The starting design is a helical minibinder of 92 residues, modelled against a tRNA (cytidine(34)-2'-O)-methyltransferase from Pseudomonadota.

Target sequence: MLKVVLFQPDIANNVGAIIRSCVAFDCELHIVEPCGFVFDLNKIKKTALDYLASAVIIRHKSFDIFFNEEIVKKNQRLVLATTKGDISYRKFSFNVNDFIMFGRESCGVSEDVFNKANHKIFIPTSSKVRSLNIANACSIIVAHAVSSFNP

Starting binder: HDPSMRLFQELKELAKEEFAEDEEDGEEDEEDLAMIELILAQIYIQLKANGMASDEESLEAALDQALEGVEDDRQRRRFRRRLRRIIHRRYH

Structure prediction before any mutation:
Amino acid sequence: MLKVVLFQPDIANNVGAIIRSCVAFDCELHIVEPCGFVFDLNKIKKTALDYLASAVIIRHKSFDIFFNEEIVKKNQRLVLATTKGDISYRKFSFNVNDFIMFGRESCGVSEDVFNKANHKIFIPTSSKVRSLNIANACSIIVAHAVSSFNP
Amino acid sequence: HDPSMRLFQELKELAKEEFAEDEEDGEEDEEDLAMIELILAQIYIQLKANGMASDEESLEAALDQALEGVEDDRQRRRFRRRLRRIIHRRYH
């Protein structure tokens, strides 16, 4: 099962939109705290509609806890989506159990977190267009990856 | 067994064929393909969320809603024309 990881997300509405994508594509959602907002399931439900009860949401108190418990101990791949990635998501070969991480809306991830990711992928965009909203980036990458597992 | 996922995969394959023949500039192709995947993903999410039967009218309505996110009028009209053709081919 593919996993989506949100690194310290800043905007509750983006998390709600990503929950809908995760339910639709049958993905677990991992949230690395702290969030830039108060994590309130009722507020998030307004964006996630009726699918919140079906969502598998796992919260981690820090990146180090997440990384050690889910990546190192379980020998899993951490794939970071970032404009600084060195391979297009379309050319990357996803595994069914990959963790796909999205950084903070405001400032992405720290250099330490960037260096700990096993792979760094990007979505091709024009240099004259600002980076994609993380909810949209998640939809693009997850839809592509999931569709590749069962041709 | 997920009929909505199979429909999504079929639309994605048809879109690759439709958009591959028209582009001579590789950078624009990759930007267009990323945006097309976003549009198709949004359609898929709507179908799953609403438990909808996947009829042509419902897909065209979902397409029009997804296209509101495309700010460039020329690109929006181009995507609408081609994605409507793809939906039509799937049902006819």

Two binder helices form the interface. On the first, M5, F8, Q9 and K12 meet the target's F25 and the stretch from A143 to N150. The second runs from E30 and E31, against the target's P124–S126 loop, past Y89, R90 and I140, to Y44, I45 and A49, which rest on the target's S21, A24, F25 and Y51.

Every structure and binding outcome here is a computer prediction, and none has been measured. Each round mutates the parent sequence, the best binder so far, and is compared with it.

The binder's L33 rests against the target's R90. If the binder carried L33Q, would its predicted binding get stronger? No, it would stay about the same. Glutamine keeps the contact and adds a hydrogen bond to R90, while the binder's F8 and Q9 lose contacts. The changes may offset each other, and the starting design remains the parent.

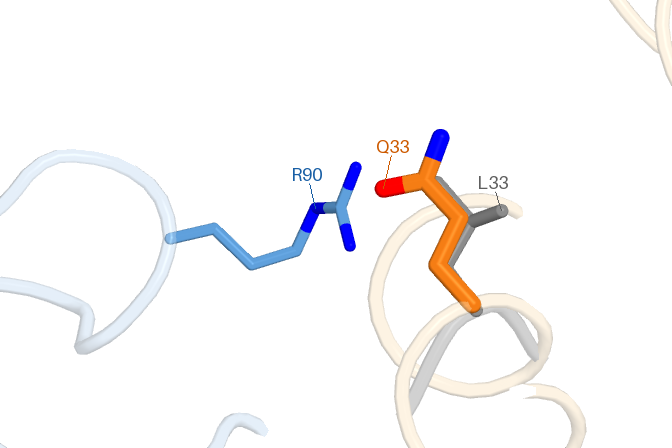
L33Q beside R90, with the old side chain gray, the new one orange and target residues blue. The close-ups each come from a single predicted structure, whose polar contacts are dashed; some don't hold up in repeat predictions, and the text doesn't count them.

Does N50E+R82K, at two positions with no steady target contact, lose or gain predicted affinity? It gains, and becomes the parent sequence. E50, in a loop, forms a salt bridge with the target's R20, while K82 makes no lasting contact. The new charge pair is the likelier cause, though neither mutation is tested alone.

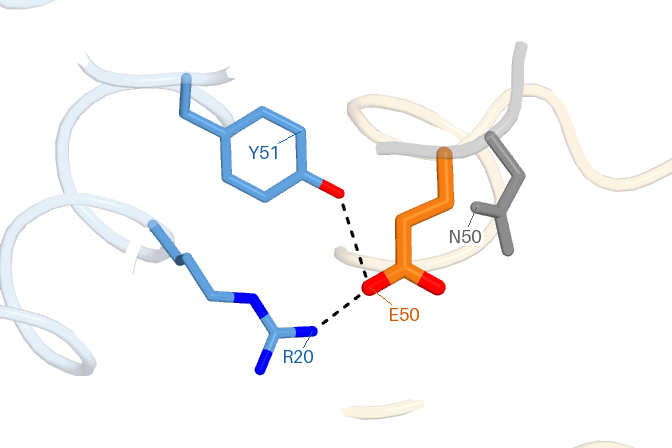
N50E with the target's R20 and Y51.

Is A49L, where alanine touches only the target's Y51, harmful or helpful to the modelled complex? Helpful, and it joins N50E+R82K in the parent sequence. Leucine keeps Y51 and also reaches the target's R20, V23 and A24. It probably fills space that alanine leaves empty, burying more nonpolar surface.

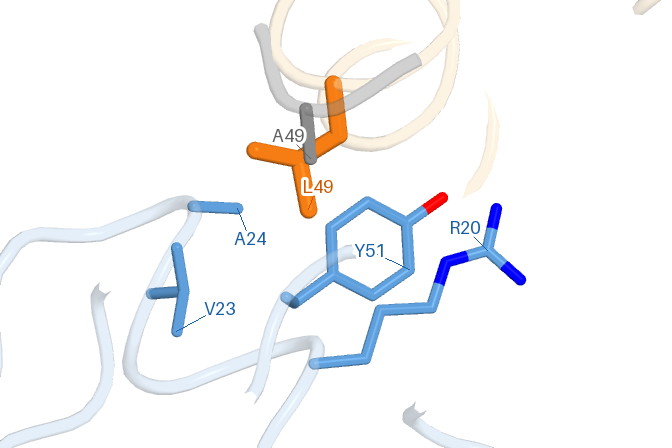
A49L among the target's R20, V23, A24 and Y51.

The binder's K16 has no steady partner, and E31 lies along the target's P124, T125 and S126. Would K16E+E31Q strengthen predicted binding? No, it would change little, so the parent stands. E16 forms a salt bridge with the target's R90, and Q31 keeps its loop contacts while hydrogen-bonding to the T125 backbone. Such polar bonds may barely repay the cost of shedding water.

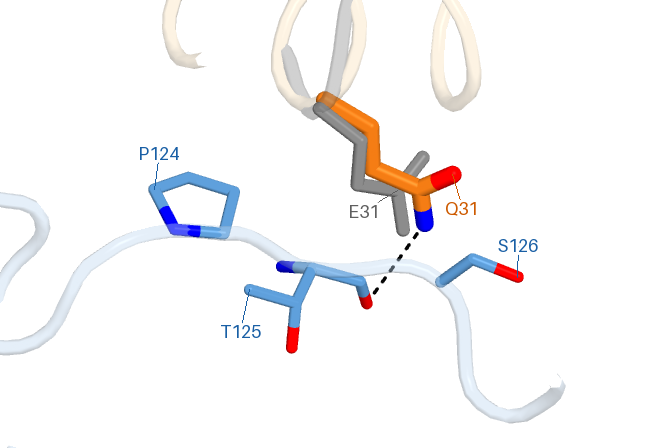
E31Q against the target's P124, T125 and S126.

The binder's E30 pairs with the target's R90 and touches P124, while Y44 covers the target's A24 and F25 and hydrogen-bonds to the A24 backbone. Does E30L+Y44Q lose or gain computed affinity? It loses a great deal and is dropped. L30 cannot make the salt bridge and only grazes P124, and Q44 retains just F25. Two anchors seem to weaken at once, and their shares cannot be separated.

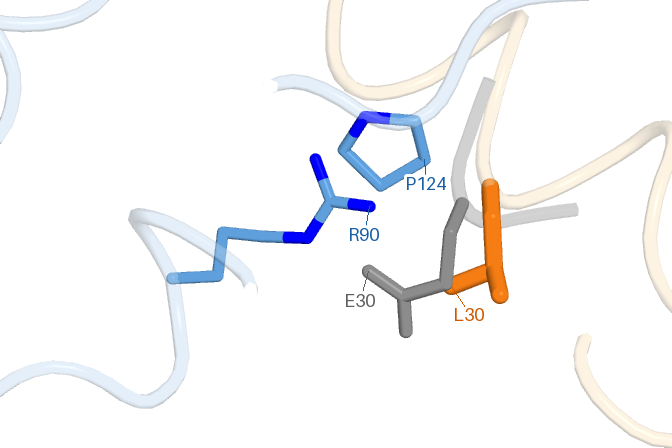
E30L near the target's R90 and P124.

Is K16E alone, replacing a lysine with no steady contact, harmful or helpful in the model? Neither, and it is left out. The salt bridge to the target's R90 forms again. That arginine already pairs with the binder's E30, so a second acid may have little to add.

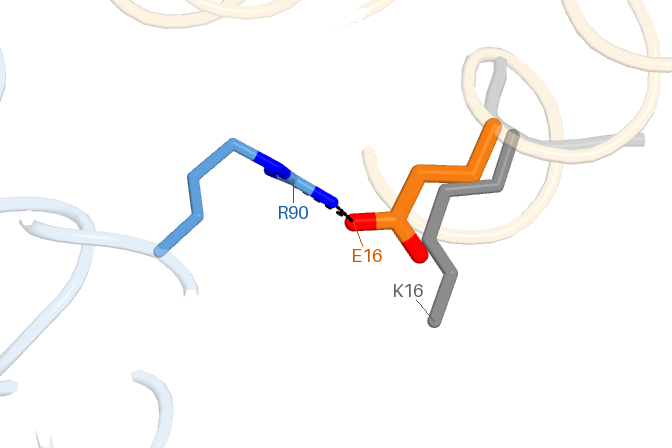
K16E with the target's R90.

The binder's L33 leans on the target's R90, and L38 on N136 and I140. With L33Y+L38I, would predicted binding get stronger? No, it would weaken, so both leucines stay. The new side chains keep the same partners, and nearby contacts are both gained and lost, including the loss of the hydrogen bond from the binder's E37 to the target's Y89. The contacts offer no clear explanation.

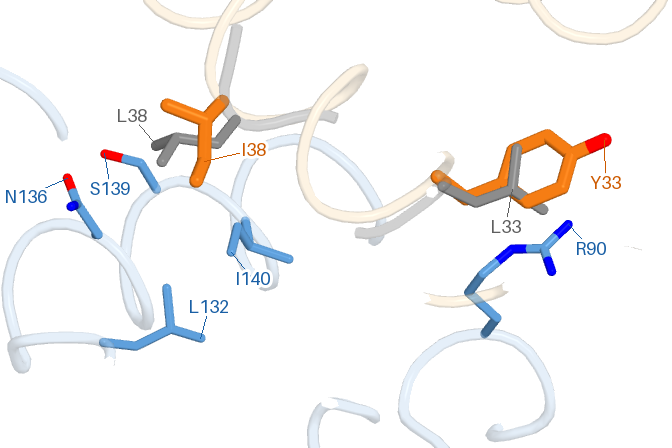
L33Y+L38I with the target's R90, N136 and I140.

The binder's A34 sits against the target's Y89, a turn beyond E30 and its contacts with R90 and P124. Does E30W+A34I lose or gain predicted affinity? It loses and is set aside. W30 lies on the target's P124 and T125 without a salt bridge, and I34 trades Y89 for I123 and P124. The binder's E31 loses its packing on P124 and T125. The missing charge, the added bulk or both could be responsible.

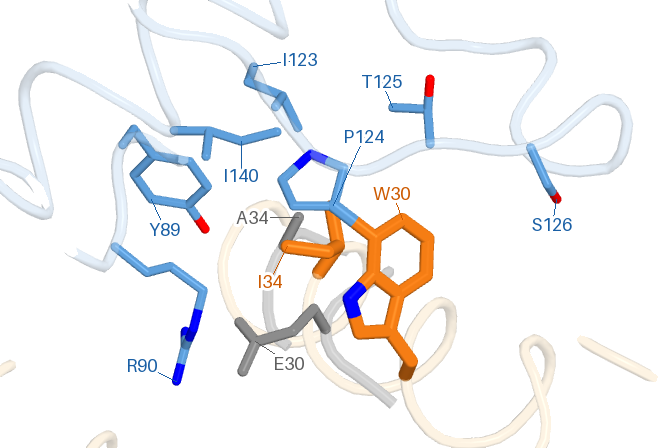
E30W+A34I among the target's Y89, R90, I123, P124 and T125.

Is E31Q by itself, where glutamate lines the target's P124–S126 loop, harmful or helpful to predicted binding? It is roughly neutral, and the parent keeps E31. Glutamine holds all three contacts and adds the hydrogen bond to the T125 backbone. Shape appears to matter more than charge here.

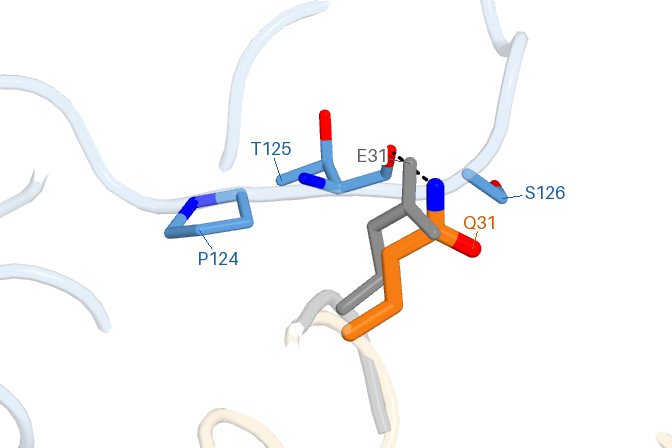
E31Q beside the target's P124, T125 and S126.

What if the binder carried E31Y+L38T, altering its contacts with that same loop and with the target's N136 and I140? Predicted binding would weaken sharply, so the pair is discarded. Y31 touches only T125, and T38 only I140. A rigid ring may follow the loop poorly, and threonine offers less nonpolar surface than leucine, but either could account for the drop.

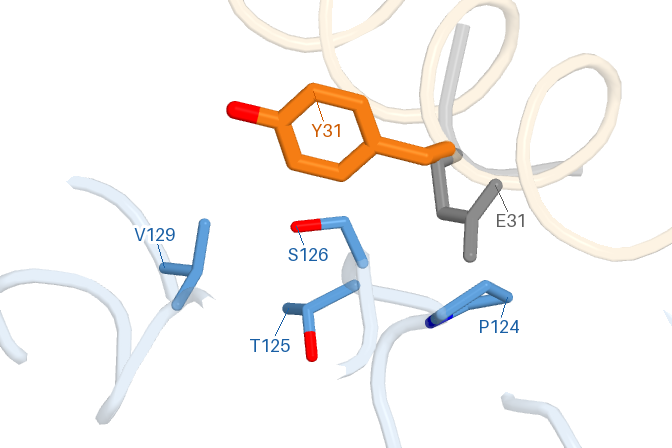
E31Y with the target's P124, T125, S126 and V129.

The binder's L49 nestles among the target's R20, V23, A24 and Y51. Does L49D lose or gain modelled affinity? It loses, and leucine stays. Aspartate makes a salt bridge with R20 but gives up the packing on all four residues. Together with A49L, this suggests that the site rewards nonpolar bulk more than another charge pair.

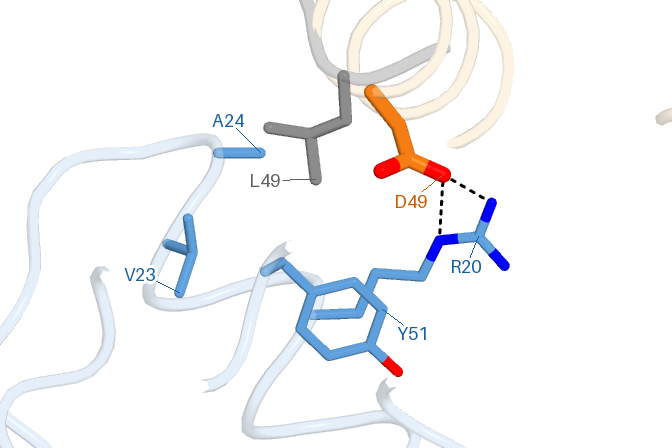
L49D with the target's R20, V23, A24 and Y51.

Is K12R, where lysine hydrogen-bonds to the target's S147, harmful or helpful to the predicted complex? Neither, so the parent is unchanged. Arginine lies against S147 and hydrogen-bonds to the target's H144, but also brings positive charge close to its R90. The binder's M5 and F8 lose touch with S147. Gains and losses plausibly balance.

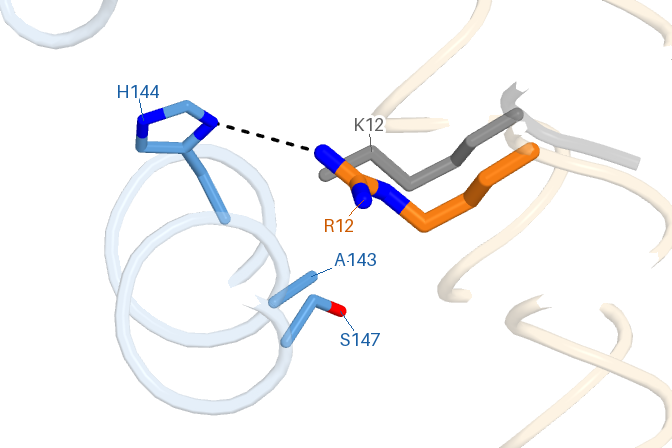
K12R near the target's A143, H144 and S147.

The binder's L38 contacts the target's N136 and I140, and E71, in a loop, pairs with the target's R130. Would L38F+E71W make computed binding stronger? No, it would hold about level, and neither is kept. F38 retains leucine's partners, while W71 exchanges the salt bridge for packing on the target's V129 and L132. Both sites seem to accept a ring, although opposing effects could be hidden.

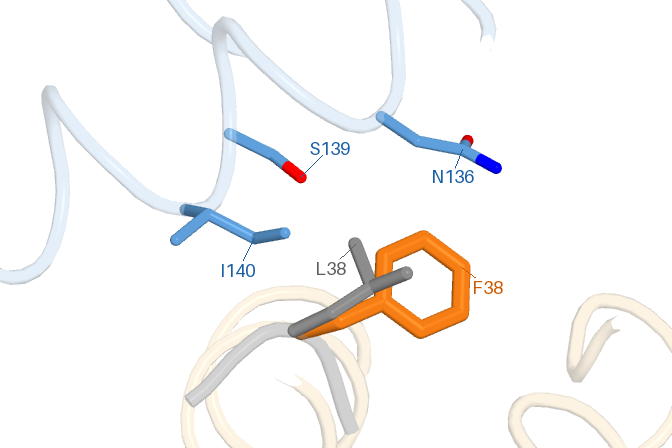
L38F with the target's N136, S139 and I140.

Does A34E, replacing the alanine against the target's Y89, lose or gain predicted affinity? It loses heavily and is dropped. E34 hydrogen-bonds to Y89, forms a salt bridge with the target's R90 and touches P124. Yet the binder's E30 and E31 both lose P124, and E31 also loses T125. As may happen with A34I, a larger side chain seems to crowd its neighbours off the loop.

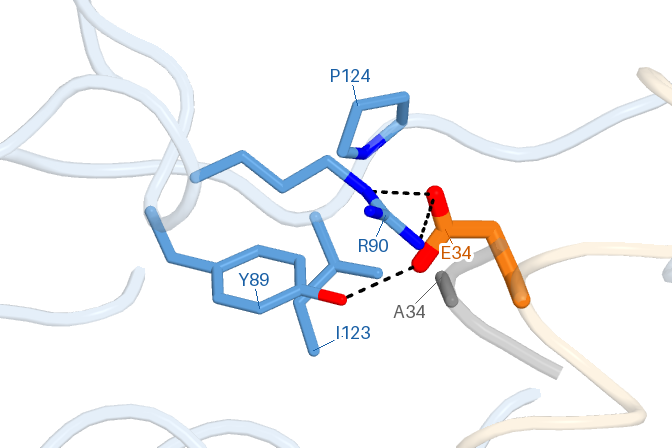
A34E among the target's Y89, R90, I123 and P124.

The binder's Q9 lies on the target's S147 and hydrogen-bonds to its backbone. Is Q9P harmful or helpful in the model? Very harmful, so glutamine stays. P9 makes no steady contact, and the binder's M5 loses the target's F25 and S147. Proline lacks a backbone amide hydrogen, so it probably distorts the first helix as well as removing the side-chain bond.

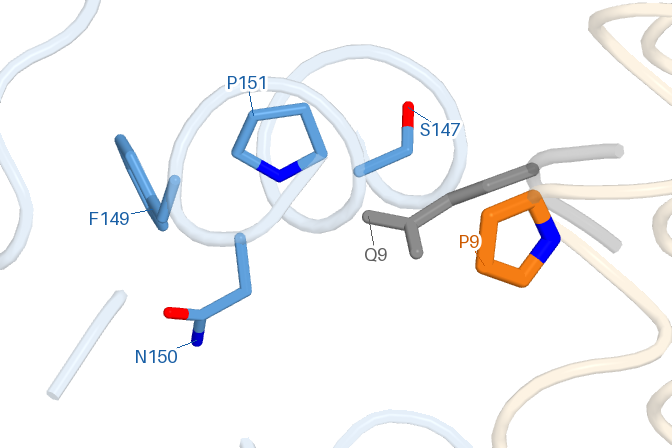
Q9P near the target's S147, F149, N150 and P151.

The binder's E31 follows the target's P124–S126 loop, while D72 has no steady partner. Would E31Q+D72Q strengthen predicted binding? No, it would be much the same, and the parent carries on. Q31 again bonds to the T125 backbone, and Q72 stays out of contact, consistent with neither charge contributing much.

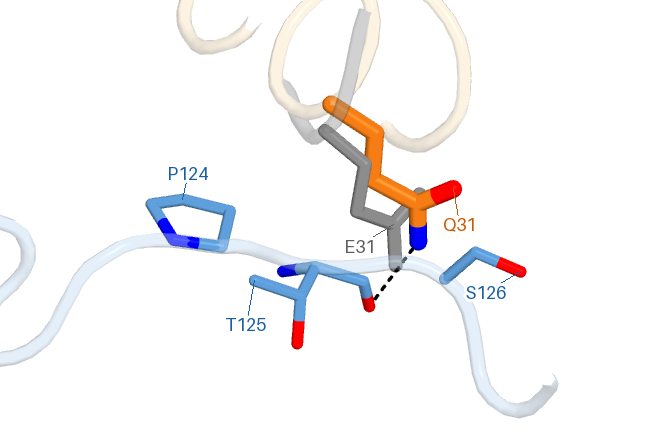
E31Q along the target's P124, T125 and S126.

Does E30D, shortening the acid that meets the target's R90 and P124, lose or gain computed affinity? It does neither, and E30 is retained. Aspartate preserves both the salt bridge and the P124 contact. Since the two variants with a nonpolar residue here fare worse, charge may matter more than length, though each of those carries a second mutation.

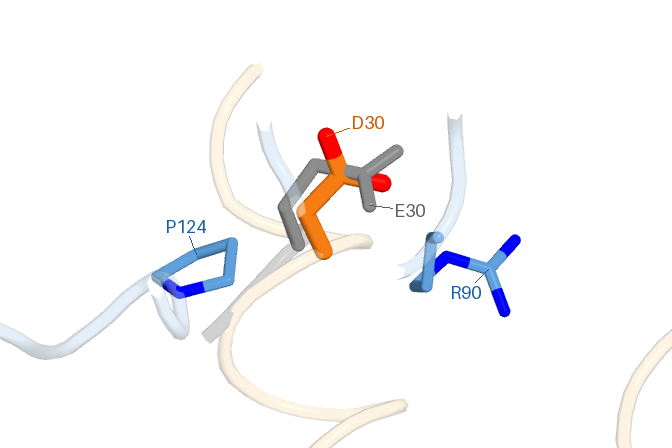
E30D with the target's R90 and P124.

The binder's A41 only brushes the target's F25, S139 and A143, and Q46 just reaches R20. Is A41I+Q46I harmful or helpful to the predicted complex? Harmful, and it is not kept. I41 presses on those three residues and the target's I140, while I46 still only skims R20. The binder shifts, losing the bonds from its E30 to R90 and its K12 to S147. Isoleucine at 41 may act as a wedge, though it is not tested alone.

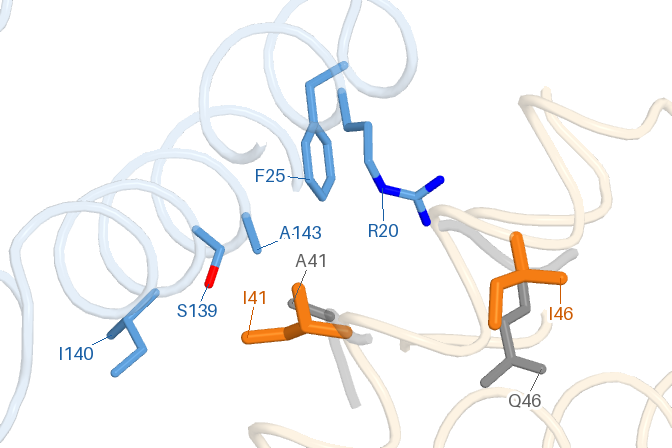
A41I+Q46I with the target's R20, F25, S139, I140 and A143.

The best design overall is the start plus A49L+N50E+R82K, with far better predicted binding and a confidently modelled interface.

Final binder: HDPSMRLFQELKELAKEEFAEDEEDGEEDEEDLAMIELILAQIYIQLKLEGMASDEESLEAALDQALEGVEDDRQRRRFRRKLRRIIHRRYH

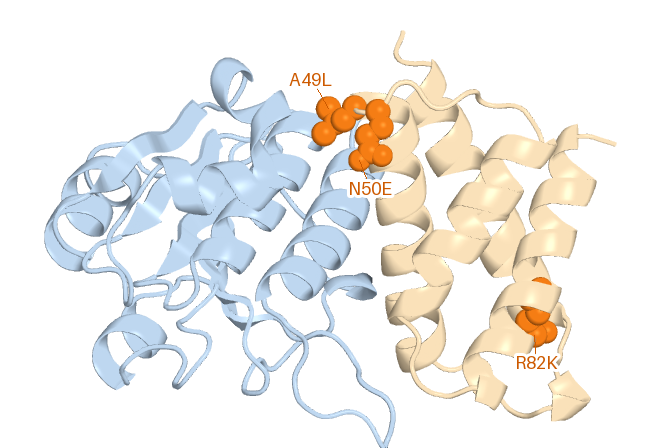
The final complex, with the target pale blue, the binder pale orange and side chains that differ from the start as orange spheres.

So what does this target want from a binder? The predictions favor a nonpolar side chain such as leucine at binder position 49, against the target's R20, V23, A24 and Y51, and probably an acid at 50 to pair with R20. They favor an intact first helix, with Q9 on the target's S147. Less certainly, since the evidence involves paired mutations, they favor an acid at 30 for the target's R90, tyrosine at 44 over A24 and F25, and leucine or phenylalanine at 38 against N136 and I140. Position 31 accepts glutamate or glutamine, and 12 lysine or arginine.

The predictions argue against proline at binder position 9, aspartate at 49, and enlarging the alanine at 34 or, probably, at 41. Extra polar bonds to the target's R90 bring no predicted gain, and a new salt bridge appears to be a poor trade wherever it costs close packing.